Student: The target is a response regulator receiver domain-containing protein from Sporomusa.

Target sequence: MYKLIVVDDEELERQAIRFIVDRYCPEISVVGEASDGALALQVAAQVQPDIVLMDIRMPEMTGLDAAKHMRAIVPEAKIIFLTASGNSNYVKDAANLGAADYMLEPVRPDKLVRSLHCITHSKLAEELTISANKFDIAGSIELLGKVAPLG

Starting binder: QEELRELIEAYESQLKNADKFERKLKKRVKSEKSSSYRKFFQYVLRDNKELMRLKRIILRIAKEIYRENERRERSQ

Here is the predicted structure of the unmutated complex.
């Protein structure tokens, strides 16, 4: 189970990203959120994420600045930057920090899921079947079939 | 029977949270000026509504099975 944190100054966007990850990325758990760079560093130190999804644009401390500090705290974490534009300077800076990916805002759900899938599969040859929450749709249907009255 | 009760409780909680999320999404879709952000939240809204619909169907069936199993246990 990979641990992910979402860093974005807008609560509803964070909730939407969490919804997409929870629905389409069963191998990933969103274990933290942060509304700014300073909080992101605190959360990262506490939960030690494997993946950080971070908005480049944040008040006071940019995502690029936060990522520089975050490398000292979670050096193995994969950082994915979100940006409102394809500014070539941001792309260059993200690449220099070793970003795992760089995406336009608003994030396209299919591109987000694909990027996360690449990260979780890049180094694992063996994949245990993700233990889906037994109350997800497929697991719930299976349970109902087992416990339904005979008849 | 205990697993079925756990499923029912989980779905009721999940649906309650999803209702709150839906209201926030609807409000944002109406007020969002950016076409791209409006489409993003519309997508999430539509996807959440479909998941809720499916969970409501499963929840209804689960409750019916739960009641029926209780009746059979009492008649034994």

Every structure and effect discussed here is predicted, and none comes from a measurement.

The first step combines E6A, F40I and L51T. What happens?

Tutor: Binder Glu6, in helix 1, forms a salt bridge with target Lys134 and touches Phe135. In helix 2, Phe40 rests against target Ala16, Ile20, Pro106 and Val107, and Leu51 against target Phe19, Arg23 and Ile137. The step is predicted to be strongly deleterious, leaving no reliable placement for the binder, so the starting design stays. Smaller side chains probably cover these nonpolar surfaces less well, though no single replacement can be blamed.

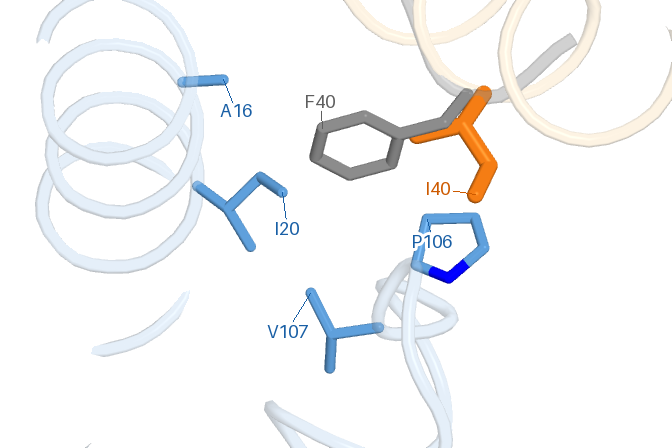
F40I is laid onto the earlier design's pose near target Ala16, Ile20, Pro106 and Val107, with the old side chain gray, the new one orange and target residues blue. Throughout, dashed lines are the polar contacts of just the one model drawn; the description keeps to bonds found in a majority of the models.

Student: What about L25G with L51Y?

Tutor: Binder Leu25, in helix 1, touches target Leu12, while Leu51 meets target Phe19, Arg23 and Ile137. This pair is predicted to be severely deleterious and is dropped. Its contacts are uncertain, but glycine may loosen the helix as well as removing a side chain, and tyrosine may fit poorly where leucine sat.

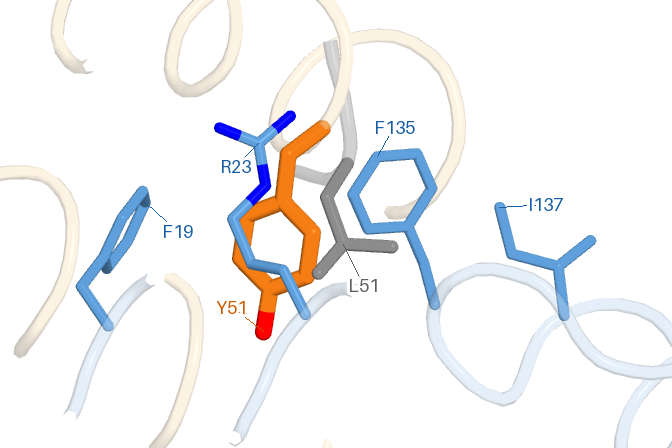
L51Y is shown with target Phe19, Arg23, Phe135 and Ile137.

Student: How do E6R and D47F fare?

Tutor: Binder Glu6 pairs with target Lys134. Asp47, in helix 2, has a salt bridge to target Arg23, a hydrogen bond to Tyr24 and a contact with Phe19. The predicted effect is highly deleterious, and the start remains the best design so far. No dependable complex emerges, plausibly because each replacement takes a negative charge away from a positive partner.

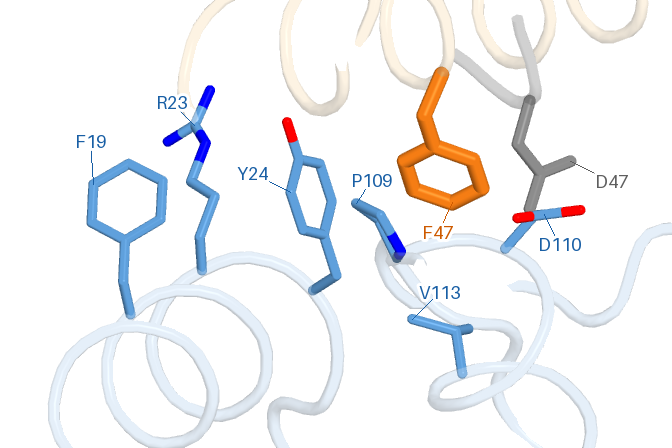
D47F appears among target residues including Phe19, Arg23 and Tyr24.

Student: And Y43W with D47E?

Tutor: Binder Tyr43, in helix 2, touches target Pro109, and Asp47 engages target Phe19, Arg23 and Tyr24. This step is predicted to be beneficial, so both replacements carry forward. Trp43 keeps target Pro109 and also reaches Ile20 and Tyr24, while Glu47 preserves the salt bridge, the hydrogen bond and the Phe19 contact. Elsewhere, binder Leu7 gains target Leu144. The larger ring likely covers more nonpolar surface, although the longer acid could contribute too.

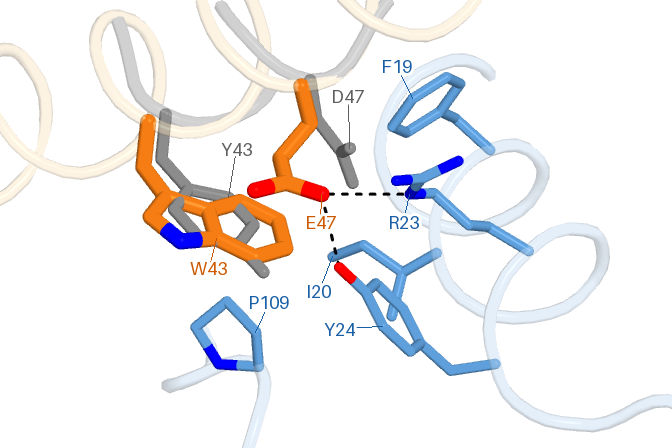
D47E and Y43W are shown with target Phe19, Ile20, Arg23, Tyr24 and Pro109.

Student: Starting from that design, what do E3P and V44A do?

Tutor: Binder Glu3, early in helix 1, touches target Leu143, and Val44, in helix 2, sits against target Ala16 and Phe19. Together the replacements are predicted to be strongly deleterious and are discarded. The binder's position becomes uncertain. Proline may disturb the start of the helix, and alanine may leave a gap at the interface.

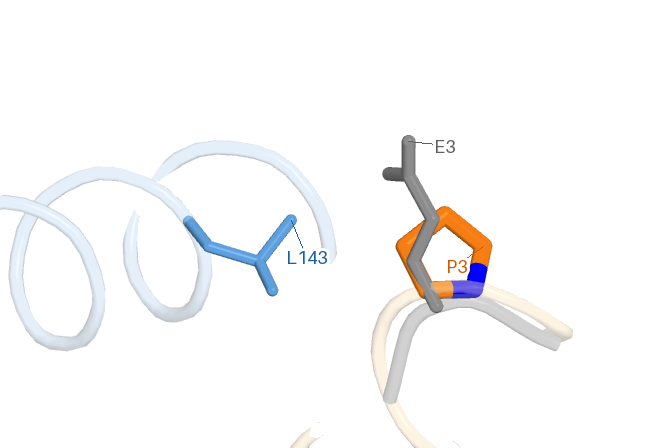
E3P is shown beside target Leu143.

Student: What follows from R28Q and L51K?

Tutor: Binder Arg28, in helix 1, makes a salt bridge with target Glu10 and touches Leu12, while Leu51 now contacts only target Ile137. A large deleterious effect is predicted, so neither replacement is kept. There is no trustworthy arrangement to inspect, but glutamine cannot form the ion pair, and lysine might put a positive charge too near target Arg23.

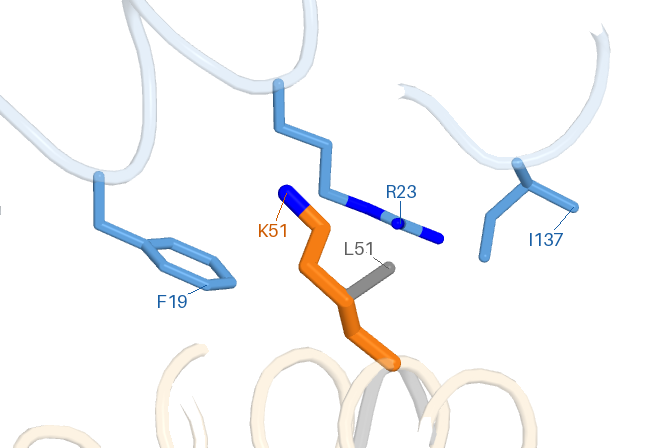
L51K is overlaid on the earlier design's pose with target Phe19, Arg23 and Ile137.

Student: How about E6L and V44W?

Tutor: Binder Glu6 meets target Lys134 and Phe135, and Val44 lies on target Ala16 and Phe19. This combination is also predicted to be severely deleterious, with no clear docking, and is dropped. Variants with either alanine or tryptophan at 44 fare badly, which suggests a space suited to a medium side chain, though each carries another replacement.

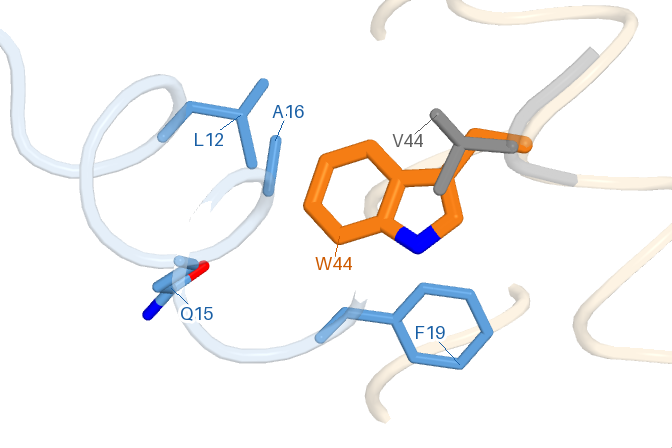
V44W is drawn with target Leu12, Gln15, Ala16 and Phe19.

Student: What is the effect of L7E, F21V and E68I?

Tutor: In helix 1, binder Leu7 touches target Phe135, Ser140, Leu143 and Leu144, and Phe21 touches target Leu12, Gln15 and Phe19. Glu68, in helix 2, meets target Pro149. The trio is predicted to be highly deleterious and is set aside. The complex is too uncertain to read, but valine may be too short to span the surface under the ring, and glutamate may be ill suited to mostly nonpolar neighbors.

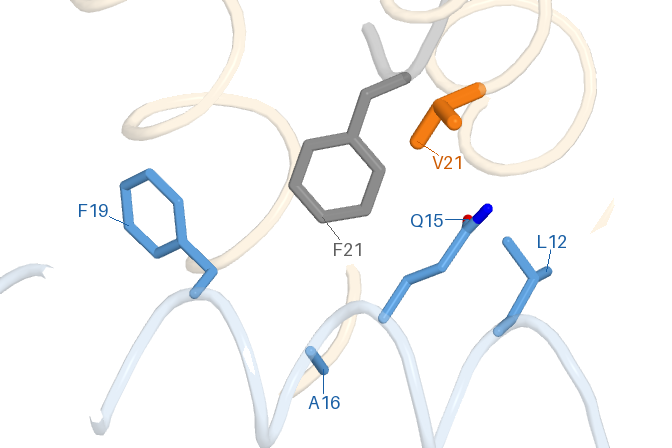
F21V appears with target Leu12, Gln15, Ala16 and Phe19.

Student: And Y37M, E47Y and R72Q?

Tutor: All lie in binder helix 2. Tyr37 rests on target Glu105 and Pro106, Glu47 engages target Phe19, Arg23 and Tyr24, and Arg72 touches target Pro149. Replacing them is predicted to be strongly deleterious, so the best design so far stands. No reliable contacts emerge. As with D47F, losing the acid opposite target Arg23 is a plausible cause, although neither step isolates it.

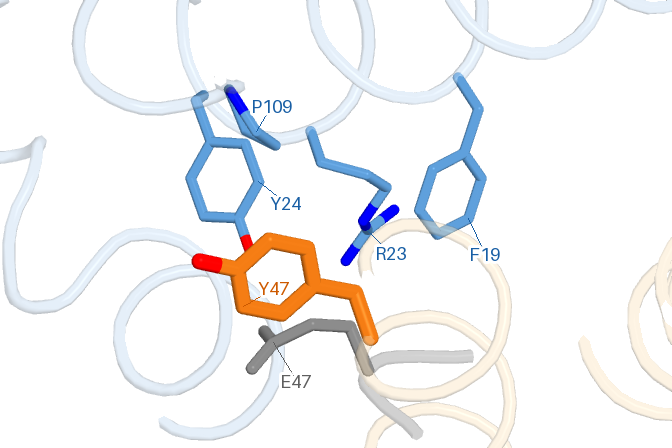
E47Y is shown with target Phe19, Arg23, Tyr24 and Pro109.

Student: What happens with F41Q and L51K?

Tutor: Binder Phe41, in helix 2, leans on target Leu12, and Leu51 on target Ile137. The prediction is severely deleterious, and the pair is discarded. The binder finds no well-defined position, perhaps because both hydrophobic contacts turn polar. Since L51K also appears in an earlier losing step, F41Q need not be responsible.

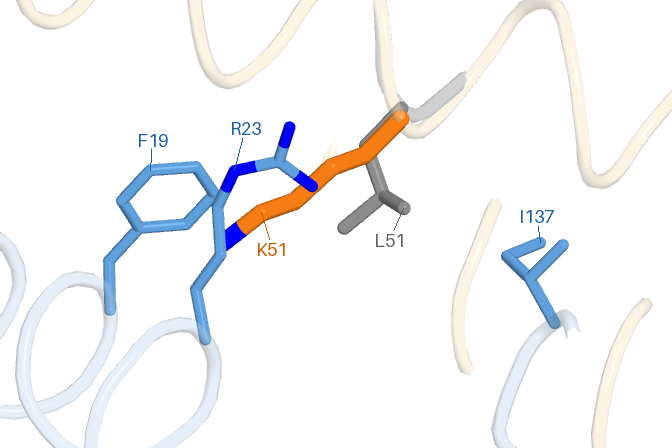
L51K is laid onto the earlier design's pose beside target Phe19, Arg23 and Ile137.

Student: How do K24W and F41M compare?

Tutor: Binder Lys24, in helix 1, forms a salt bridge with target Glu11, and both it and Phe41 touch target Leu12. These replacements are predicted to be highly deleterious and are not retained. Their geometry is unresolved, but tryptophan gives up the charge pair, and flexible methionine may cover Leu12 less well than a ring.

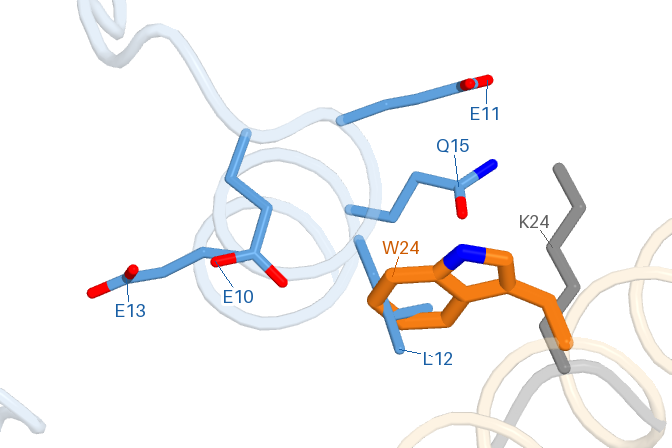
K24W is overlaid on the earlier design's pose near target Glu10, Glu11 and Leu12.

Student: What about L7F, F21Y and F40V?

Tutor: Binder Leu7 lies on the patch around target Phe135, Phe21 on target Leu12, Gln15 and Phe19, and Phe40 on target Ala16, Ile20, Pro106 and Val107. The step is predicted to be strongly deleterious, gives no credible complex and is dropped. Both variants with a smaller, branched residue at 40 fare badly, as do both that alter 21. Phenylalanine's shape may therefore matter at each, though the accompanying replacements cloud that inference.

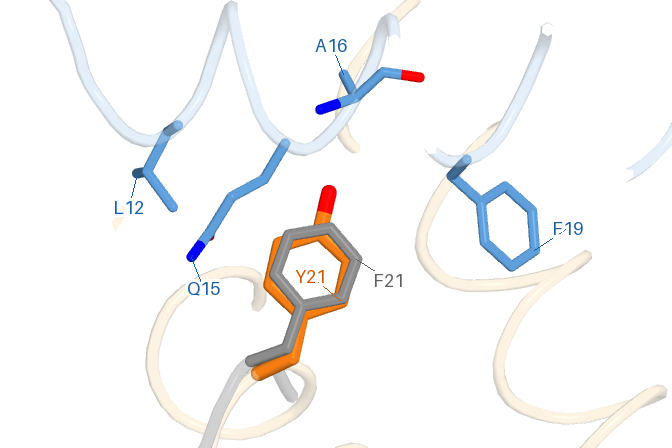
F21Y is drawn with target Leu12, Gln15, Ala16 and Phe19.

Student: What do L4M and L7N do?

Tutor: Binder Leu4, in helix 1, touches target Val147, and Leu7 touches target Phe135, Ser140, Leu143 and Leu144. The pair is predicted to be beneficial and joins the best design so far. Yet neither Met4 nor Asn7 holds a lasting target contact. Binder Glu3 also loses target Leu143, Ala10 loses target Phe135, and Tyr11 loses its hydrogen bond to that residue's backbone. These losses do not explain the gain, but they suggest that this grip on the target's C-terminal stretch is dispensable.

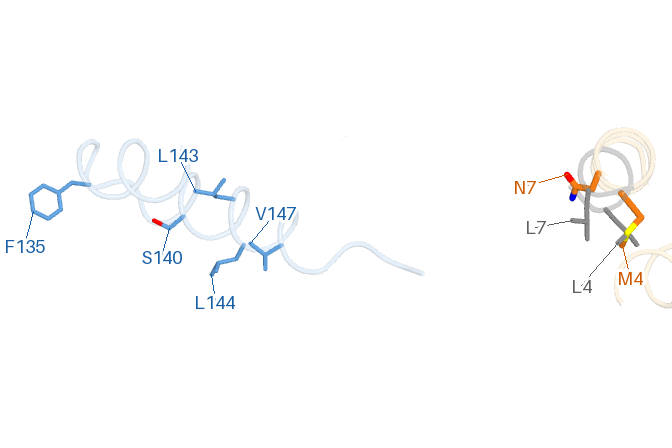
L7N and L4M are shown with target Phe135, Ser140, Leu143, Leu144 and Val147.

Student: And K39R, E68L and N69L?

Tutor: In the best design so far, binder Lys39, Glu68 and Asn69, all in helix 2, have no persistent contact with the target. A beneficial effect is predicted, and all three replacements carry forward. The new residues have no regular target partners either, so contacts offer no explanation. Leucine favors helices more than asparagine does, which might stabilize the binder itself.

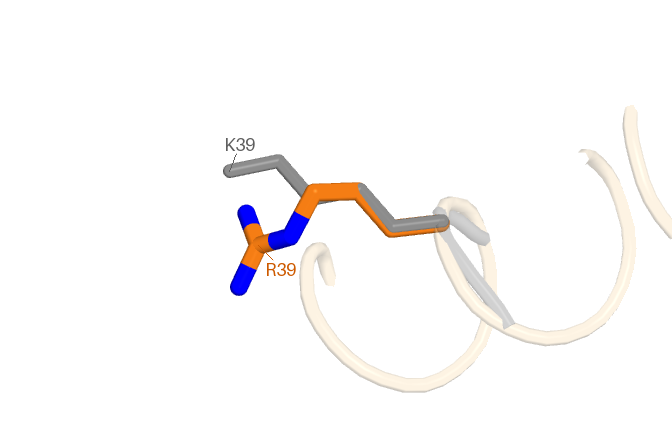
K39R is shown with no target residue near enough to draw.

Student: What comes of N7L with Q76N?

Tutor: Neither binder Asn7 nor Gln76, in the loop ending the chain, consistently touches the target. The step is predicted to be neutral and is not adopted. Leu7 does not recover its former contacts, and Asn76 gains none. Asparagine at 7 thus seems unnecessary for keeping the earlier improvement.

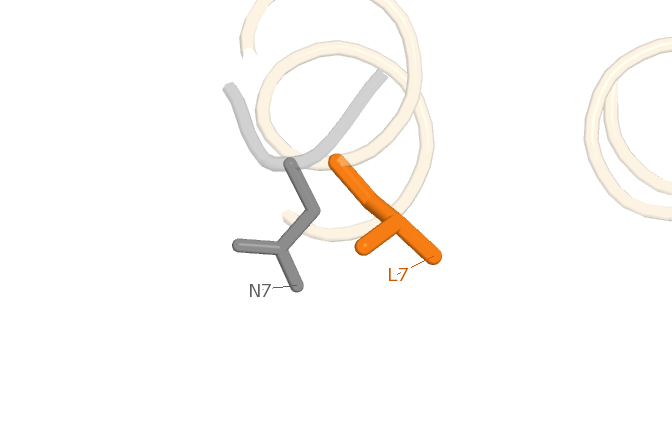
N7L appears with no target residue within drawing range.

Student: How about L54I with Q76N?

Tutor: Binder Leu54, in helix 2, lacks a stable target contact, as does Gln76. The predicted effect is neutral, leaving the best design so far unchanged. Ile54 and Asn76 make no lasting contacts either, so these conservative replacements probably alter little at the interface.

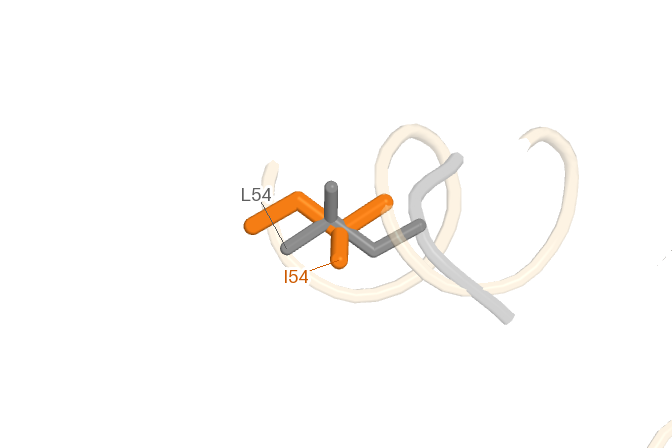
L54I is shown without target residues, none being close enough.

Student: Which design is best overall?

Tutor: The one carrying L4M, L7N, K39R, Y43W, D47E, E68L and N69L. Together they are predicted to be strongly beneficial relative to the start, and the interface is modelled with confidence.

Final binder: QEEMRENIEAYESQLKNADKFERKLKKRVKSEKSSSYRRFFQWVLRENKELMRLKRIILRIAKEIYRLLERRERSQ

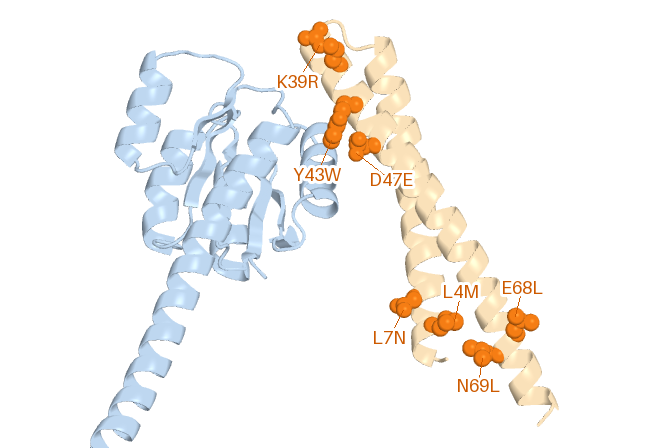
The whole final complex shows the target in pale blue and the binder in pale orange, with side chains that differ from the start as orange spheres.

Student: So what does this target want from a binder?

Tutor: The predictions favor hydrophobic cover over target Leu12, Ala16, Phe19 and Ile20, extending to Pro106, Val107 and Pro109. The binder supplies it through aromatic Phe21, Phe40, Phe41 and Trp43, with aliphatic Leu25 and a compact Val44. Binder Ser36 and Tyr37 rest on target Pro106, and Asn48 on target Phe19.

Around that core, they favor complementary polar groups: binder Lys24 and Arg28 opposite target Glu11 and Glu10, Tyr37 hydrogen-bonded to target Glu13, and an acid at 47 for target Arg23 and Tyr24. Contacts with the target's C-terminal stretch appear optional.

They disfavor variants that shrink the core rings, greatly resize Val44, remove those salt bridges or put glycine or proline in helix 1. Every variant replacing binder Leu51 also fares badly, although it lies outside the final interface. Because replacements always come in groups, these preferences remain inferences about individual positions.